# Minibinder design against mouse PTPN11

The target is the phosphatase domain of mouse tyrosine-protein phosphatase non-receptor type 11.

Target sequence: FWEEFETLQQQECKLLYSRKEGQRQENKNKNRYKNILPFDHTRVVLHDGDPNEPVSDYINANIIMPEFETKCNNSKPKKSYIATQGCLQNTVNDFWRMVFQENSRVIVMTTKEVERGKSKCVKYWPDEYALKEYGVMRVRNVKESAAHDYTLRELKLSKVGQGNTERTVWQYHFRTWPDHGVPSDPGGVLDFLEEVHHKQESIVDAGPVVVHCSAGIGRTGTFIVIDILIDIIREKGVDCDIDVPKTIQMVRSQRSGMVQTEAQYRFIYMAVQHY

Starting binder: GKISLEEIEELAKQLRDSPLEIKIRMSNGKVRVAVRPIGSSDSDEKLLFELKNNSDDEALELYNILFDLFMSTDPDDQELTEEEKELLRKAIAN

Backbone model:
């Protein structure tokens, strides 16, 4: 496996897509990590900003589409994703602008707020039964439910002052990913992704599933790649050919560095085999 | 010469406001920290240091420590804990 991973790393080094919007001085404080920046051609562009402030359109996030869904006219659309970093204090409002604009109804959070004493994501949701305004967005936390590996939060998102804009957003917060490495058994992740899949499918016209960790490339990349591969198996059956390196390369063409470590790479194979 | 912990901390300080892109790579028990000008190719990459002869678990832990130290924009994450310093000192001595 490590030789396959090294080959992928060499192929990624040849991908030189522009990342100019994240490099702008005005956007530097919106990035959790200095050199983890969205590709310009797939970045989520926020449209509701001040037209006199062109950088108000920036968030560290990319749209991830499985290759075949953008080309198929008569097949059932496959889900798309938004891969993004964990919120900073100054980006929470922009995160909710993105969720509203893209009509996302499912958020997958793959980290705790703090891991190993380091901030990984600022709390961007209110306490259970509370309501909070995040700039032009209002979020109400209706209910939290705990499962073994994750917490599910039912959130109501609306635009302040526009009463017909409310929708439910479901936050699936996976809490049991180990501080170091990857889970030893993929079953918890697979059960979690099955719940996420059923929720996403149950919502008519839902936008992309938002997936985030800390930098938005490691765990985020791992969850997205596993989910894409599982969707292929659901559609084509257990005997279909699965090409993990090709799927990672396709995802990496849309956000740089997705799947950060060999351990994450091996975990993807473990998860697909277990399924 | 091997790099010292104090030199690693000083490099992290110097690079925070620099126009250089920082690359941290982990492979085969090694963690490598390199830089290149933003927008340049990998052929312009300059190695700053490497920590080698680590187990896979140790290398992953060092990778995470160095990733936060060099790359995080949060000032609180830019400081090493005493546990992290000890892990780096041990890896430097390898």
């Amino acid at each position: 496996f490590w030789e396959e991973f090294e080959t992928l790393q060499q192929q990624e080094c040849k991908l030189l897509y522009s990342r100019k919007e994240g490099q702008r001085q005005e956007n530097k404080n919106k990035n959790r990590y200095k050199n983890i920046l969205p590709f310009d051609h797939t970045r989520v562009v926020l449209h509701d900003g001040d037209p006199n402030e062109p950088v108000s359109d920036y968030i560290n996030a990319n749209i991830i589409m499985p290759e075949f869904e953008t080309k198929c006219n008569n097949s059932k659309p496959k889900k798309s994703y938004i891969a993004t970093q964990g919120c900073l204090q100054n980006t929470v409002n922009d995160f909710w602008r993105m969720v509203f604009q893209e009509n996302s109804r499912v958020i997958v959070m793959t980290t705790k707020e703090v891991e190993r004493g380091k901030s990984k994501c600022v709390k961007y949701w209110p306490d259970e039964y509370a309501l909070k305004e995040y700039g032009v967005m209002r979020v109400r936390n209706v209910k939290e439910s705990a499962a073994h590996d994750y917490t599910l939060r039912e959130l109501k998102l609306s635009k302040v002052g526009q009463g017909n804009t409310e929708r439910t957003v479901w936050q699936y917060h996976f809490r049991t990913w180990p501080d170091h490495g990857v889970p030893s058994d993929p079953g918890g992740v697979l059960d979690f992704l099955e719940e996420v899949h059923h929720k996403q499918e149950s919502i008519v016209d839902a936008g992309p599933v938002v997936v985030h960790c800390s930098a938005g490339i490691g765990r985020t990349g791992t969850f997205i790649v596993i989910d894409i591969l599982i969707d292929i198996i659901r559609e084509k059956g257990v005997d279909c050919d699965i090409d993990v390196p090709k799927t990672i390369q396709m995802v990496r063409s849309q956000r740089s560095g997705m799947v950060q470590t060999e351990a994450q790479y091996r975990f993807i194979y473990m998860a697909v085999q277990h399924y | 010469g091997k790099i010292s912990l104090e030199e690693i901390e000083e490099l992290a300080k110097q690079l925070r406001d620099s126009p250089l892109e920082i690359k941290i790579r982990m492979s085969n028990g090694k963690v490598r920290v390199a830089v290149r000008p933003i927008g340049s190719s990998d052929s312009d990459e300059k190695l700053l240091f490497e920590l080698k002869n680590n187990s896979d678990d140790e290398a992953l832990e060092l990778y995470n420590i160095l990733f936060d130290l060099f790359m995080s924009t949060d000032p609180d994450d830019q400081e090493l804990t005493e546990e992290e310093k000890e892990l780096l000192r041990k890896a430097i001595a390898n």

All structures and effects on binding described here come from computation, not experiment.

## Step 1: N64T, S72D

Predicted affinity (N64T, S72D): no real departure from the running best, the starting binder. In helix 2, binder T64 only grazes target R116, D179 and H180, as asparagine does. Loop residue D72 rests against target Y33 like the serine it replaces. Neither replacement is kept.

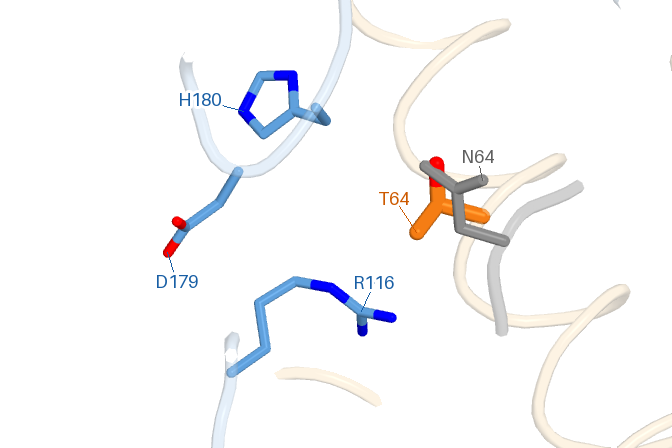
N64T near target R116, D179 and H180, with the old side chain gray, the new one orange and target residues blue. Throughout, dashed lines are the polar contacts of just the one model drawn; the text counts only contacts that most of the models share.

## Step 2: R16H, E79M

I'd call R16H with E79M about neutral for predicted binding. Binder position 16, in helix 1, only brushes target K34 either way. Loop position 79 hydrogen-bonds to target K118 through its backbone, which methionine does equally well. The running best stands.

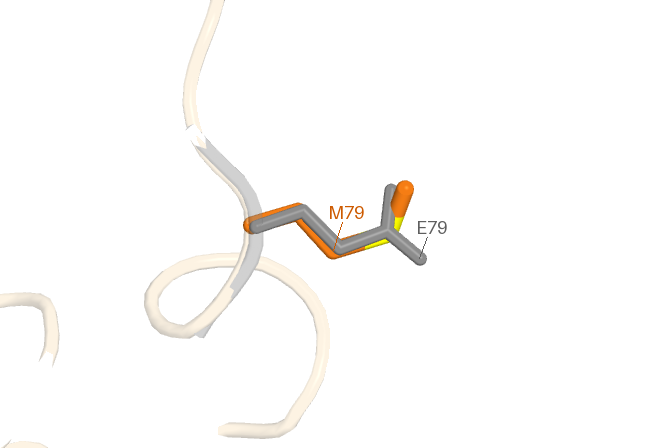
E79M, with no target residue close enough to draw.

## Step 3: E61D, F67A

If E61D and F67A are introduced, the predicted verdict for binding is impairment. In helix 2, binder D61 adds a salt bridge to target R116 and a hydrogen bond to target H180. Nearby, A67 still touches target Y33 but no longer reaches I36. Losing the ring's nonpolar packing probably outweighs the polar gains. Both are dropped.

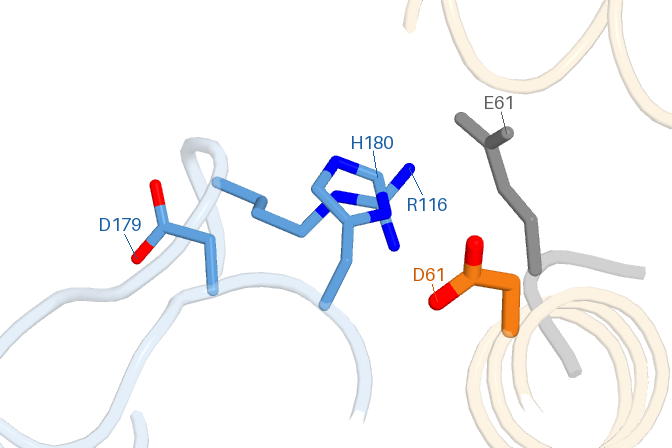
E61D beside target R116, D179 and H180.

## Step 4: E61T, F67L

The complex with the E61T, F67L variant is predicted to bind about as tightly as the running best. Binder L67 reaches both target Y33 and I36, and T61 hydrogen-bonds to target H180. The binder shifts, gaining a salt bridge from its D56 to target R266 and losing one from its E21 to target R19. These changes may cancel, and neither replacement is kept.

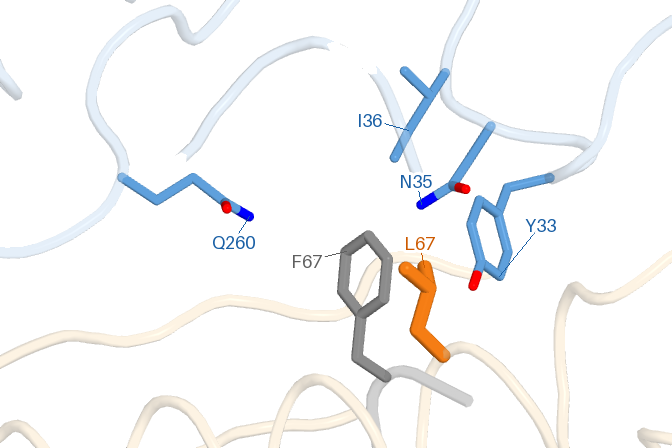
F67L with target Y33, N35, I36 and Q260.

## Step 5: L15T, S27P, E79Q

Predicted affinity (L15T, S27P, E79Q): a large decline from the running best. The variant cannot be placed reliably on the target, so its contacts are unknown. Binder S27, in strand 1, normally hydrogen-bonds to target E6, while L15 and E79 use their backbones to reach target K34 and K118. Proline lacks the hydroxyl and disrupts strands, making it a plausible but unproven cause. All are discarded.

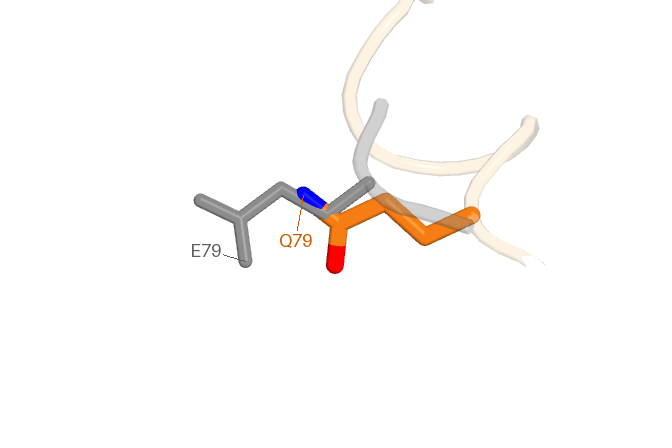
E79Q, with no target residue within drawing range.

## Step 6: F67L, T73I

I'd call F67L with T73I a loser for predicted binding. Binder L67 again meets target Y33 and I36. In the following loop, T73 hydrogen-bonds to the backbone of target N31 and R32. Isoleucine keeps only the backbone-to-backbone bond with R32 and leans against target N29, R32 and L88, and the binder shifts. Since step 4 tolerates F67L, the missing hydroxyl is the likelier cause. Neither is kept.

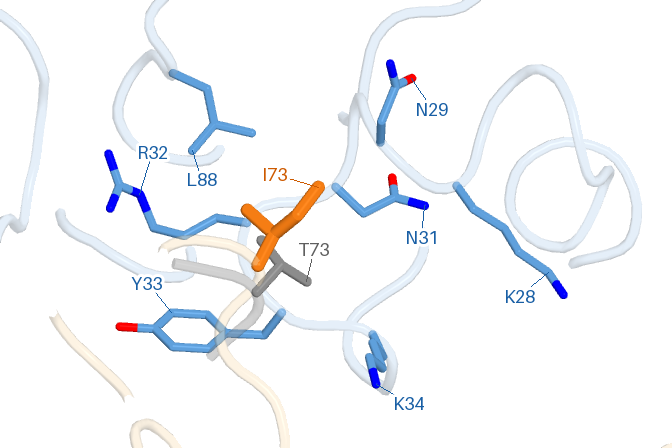
T73I among target residues including N29, N31, R32, Y33 and L88.

## Step 7: N54K, L60N, N64S

If N54K, L60N and N64S are introduced, the predicted verdict for binding is improvement. In helix 2, binder N60 settles against target G181, which leucine only skims, while S64 stays marginal near target D179 and H180. Binder loop position 54 has no lasting contact either way. Binder Y63 and F67 gain packing with target T261 and A215, respectively, suggesting that the helix seats better. No single replacement can be credited, and all enter the running best.

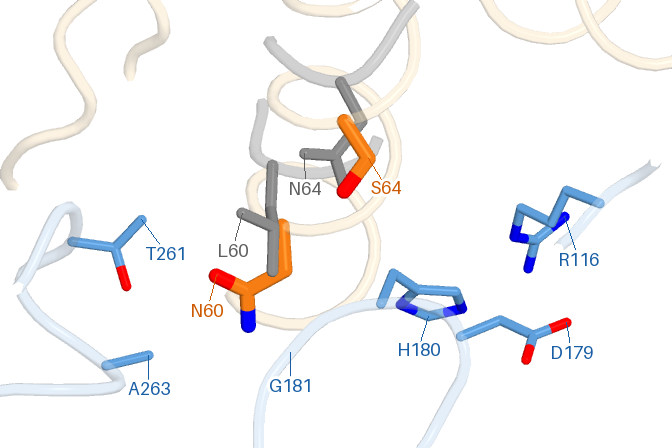
L60N and N64S near target R116, D179, H180, G181, T261 and A263.

## Step 8: R25K, R32K, E79V

The complex with the R25K, R32K, E79V variant is expected to bind roughly as tightly as the running best. Binder strand positions 25 and 32 stay positive and have little or no target contact. Binder V79 retains the backbone bond to target K118, again suggesting that this side chain matters little. None is carried forward.

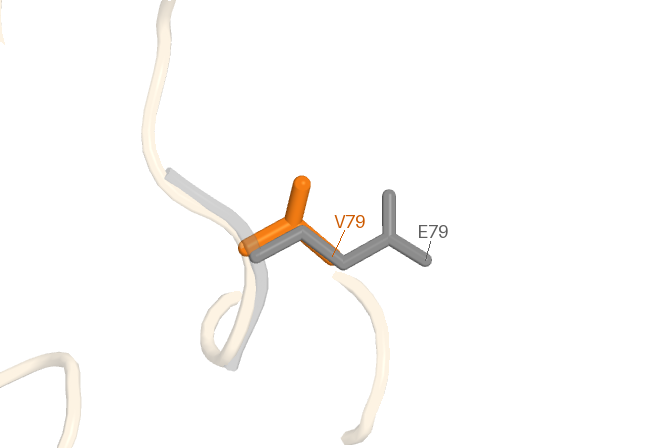
E79V, with no target residue near enough to show.

## Step 9: S18Q, D68E

Predicted affinity (S18Q, D68E): essentially no departure from the running best. Binder loop residue Q18 preserves the backbone bond to target K34. In helix 2, the longer E68 keeps the salt bridge to target K120, hydrogen-bonds to target Y33 and lies against Y33 and K118. The extra contacts bring no evident benefit, and neither replacement is kept.

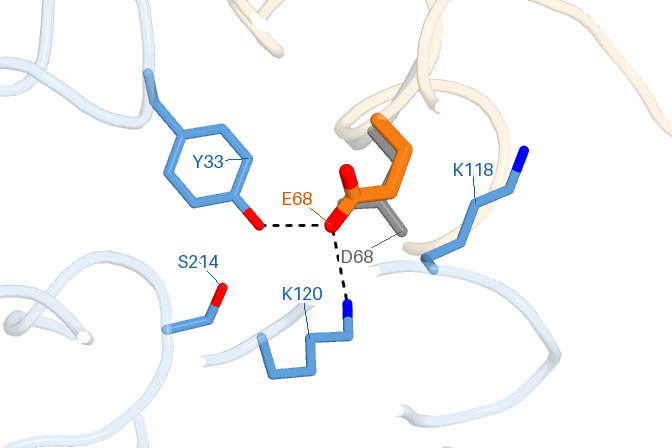
D68E with target Y33, K118, K120 and S214.

## Step 10: E84H

I'd call E84H a loser for predicted binding. Binder E84, in helix 3, forms a salt bridge with target K118, whereas the mostly neutral histidine only grazes target R116 and K118. Binder E83 picks up a salt bridge to target R116, apparently too little to compensate. This basic loop seems to prefer an acid at 84, and glutamate stays.

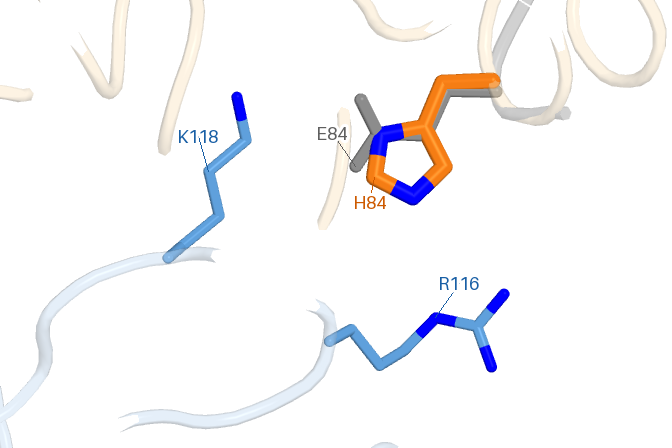
E84H facing target R116 and K118.

## Step 11: D57E, E61K, M71R

If these helix 2 replacements, D57E, E61K and M71R, are introduced, binding is predicted to be impaired. Binder E57 loses a faint contact with target H180. Binder K61 still meets H180 but gives up the salt bridge that E61 makes to target R116 in the running best. Binder R71 keeps target Y33, I36 and the K34 backbone but loses N35. Added positive charge near target R116 and K34 may be to blame. All are dropped.

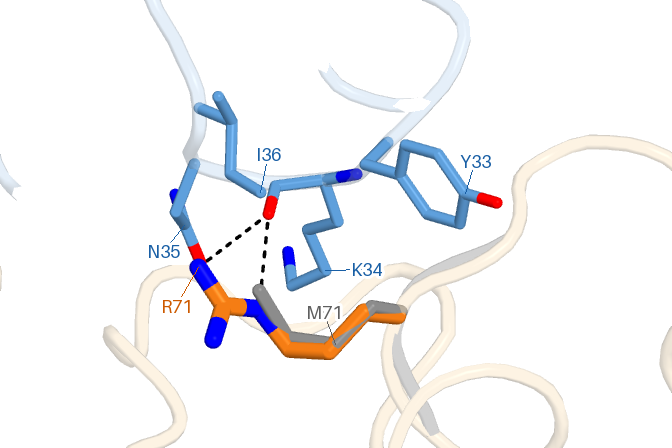
M71R beside target Y33, K34, N35 and I36.

## Step 12: E61L

The complex with the E61L variant is predicted to bind more tightly than the running best. Binder L61 stays against target H180 and also forfeits the R116 salt bridge, so that bridge appears dispensable. Binder D57 gains a hydrogen bond to target H180, the backbone of binder S64 bonds to target R116, and binder S27 meets target E262. Leucine's nonpolar surface may suit the histidine ring better. E61L joins the running best.

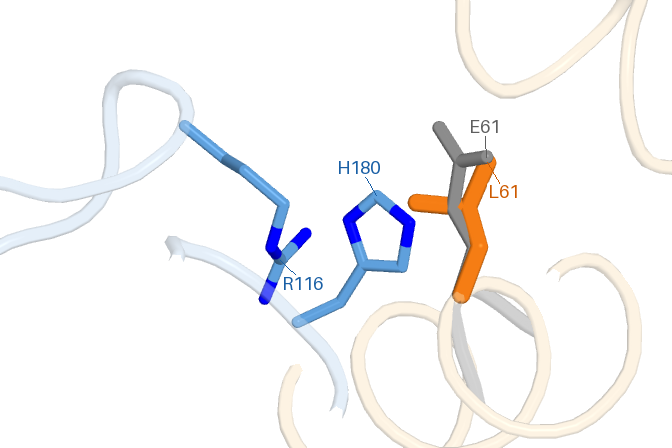
E61L next to target R116 and H180.

## Step 13: L15M, S27D, F67M

Predicted affinity (L15M, S27D, F67M): a steep decline from the running best. Binder D27 trades serine's hydrogen bond to target E6 for a like charge beside it, and loses contact with target E262. Binder M67 keeps target Y33 and I36 but loses A215, while M15 gains a backbone bond to target K34. Repulsion at 27 is a likely cause, perhaps compounded by losing the ring at 67. None is kept.

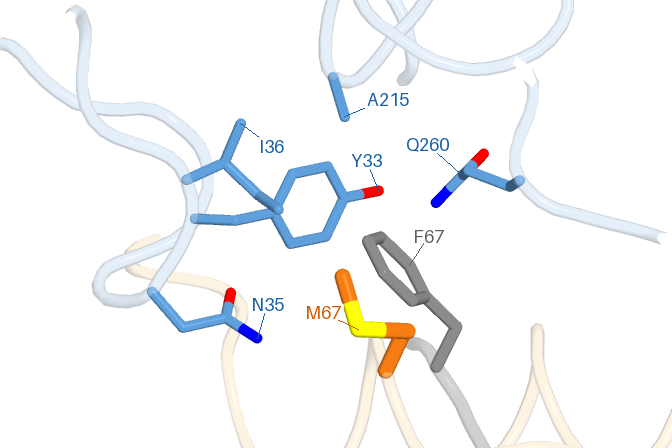
F67M with target Y33, N35, I36, A215 and Q260.

## Step 14: M26S, S64E

I'd call M26S with S64E a winner for predicted binding. In strand 1, binder S26 stays against target T261 and adds a backbone-to-backbone bond with target E262, to which binder S27 now hydrogen-bonds too. The smaller side chain may let the strand approach more closely. Binder E64 keeps its backbone bond to target R116 and extends to target H180. Either replacement could be responsible, and both enter the running best.

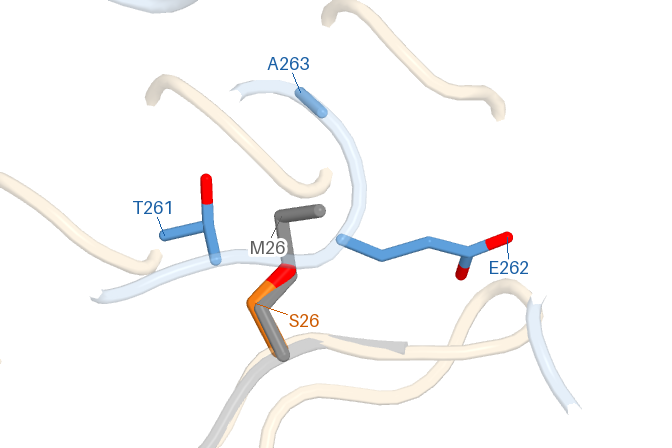
M26S near target T261, E262 and A263.

## Step 15: D77N, K85E

If D77N and K85E are introduced, the predicted verdict for binding is little change. Binder loop residue N77 remains against target K118 and adds a hydrogen bond to the target S119 backbone, while binder E64 loses its bond to target R116. Binder position 85, in helix 3, has no stable contact with either charge. The running best stands.

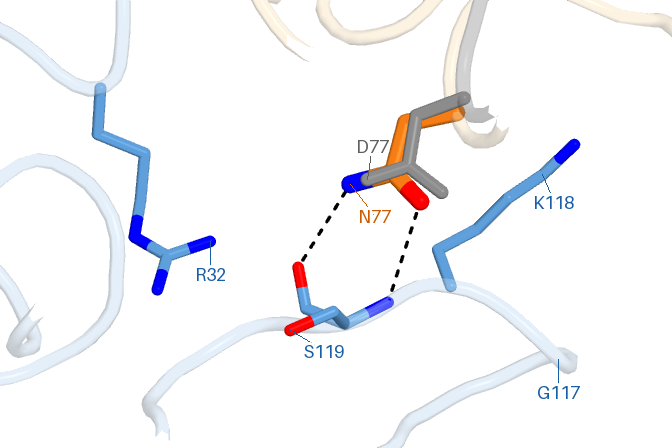
D77N with target R32, G117, K118 and S119.

## Step 16: D17E, S26E

The complex with the D17E, S26E variant is expected to bind about as tightly as the running best. Binder loop position 17 makes no steady contact either way. Binder E26 hydrogen-bonds to the target E262 backbone but brings a like charge near that residue and loses target T261. Binder E64 again loses its bond to target R116. The contacts do not explain the lack of a penalty, though it suggests that smallness at 26 is not essential. Neither is kept.

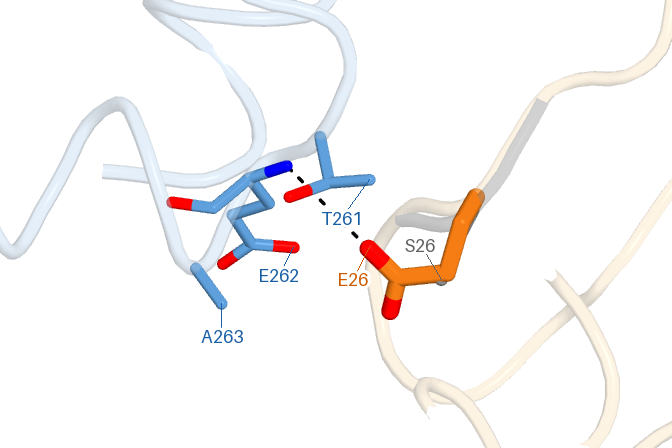
S26E near target T261, E262 and A263.

## Best design

The best design comes from step 14 and differs from the start by M26S, N54K, L60N, E61L and N64E. It is predicted to bind far better than the starting binder, and its interface is modelled with confidence.

Final binder: GKISLEEIEELAKQLRDSPLEIKIRSSNGKVRVAVRPIGSSDSDEKLLFELKNKSDDEANLLYEILFDLFMSTDPDDQELTEEEKELLRKAIAN

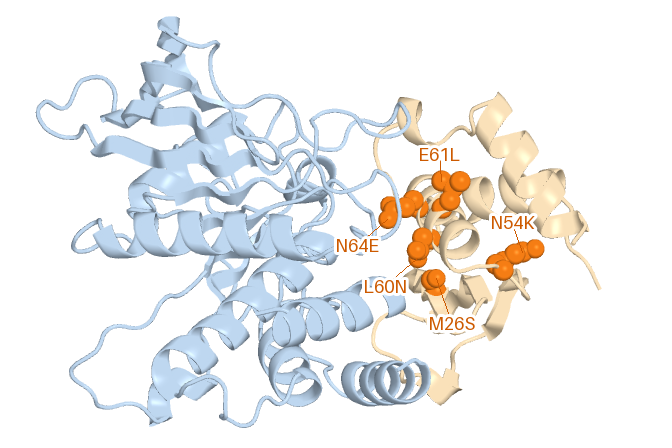
The final complex, with the target pale blue, the binder pale orange and side chains that differ from the start as orange spheres.

## What this target wants

The predictions favor bulky nonpolar side chains from binder helix 2 against target Y33 and I36. Binder F67 and M71 fill this role. Leucine at 67 can be tolerated, while alanine and methionine there appear only in poorer designs. Around target H180 and G181, they favor leucine at binder 61, supported by a lone replacement, alongside N60 and E64, whose individual contributions are unresolved.

They also favor acids facing the basic target loop of R116, K118 and K120, most clearly at binder 84, with aspartate or glutamate at 68. Hydroxyl side chains appear to suit binder 27, between target E6 and E262, and binder 73, against the backbone of target N31 and R32. Binder positions 18 and 79 bond through their backbones and tolerate other side chains.

On evidence from combined replacements, the predictions argue against an acid or proline at binder 27, isoleucine at 73, and added positive charge at 61 and 71.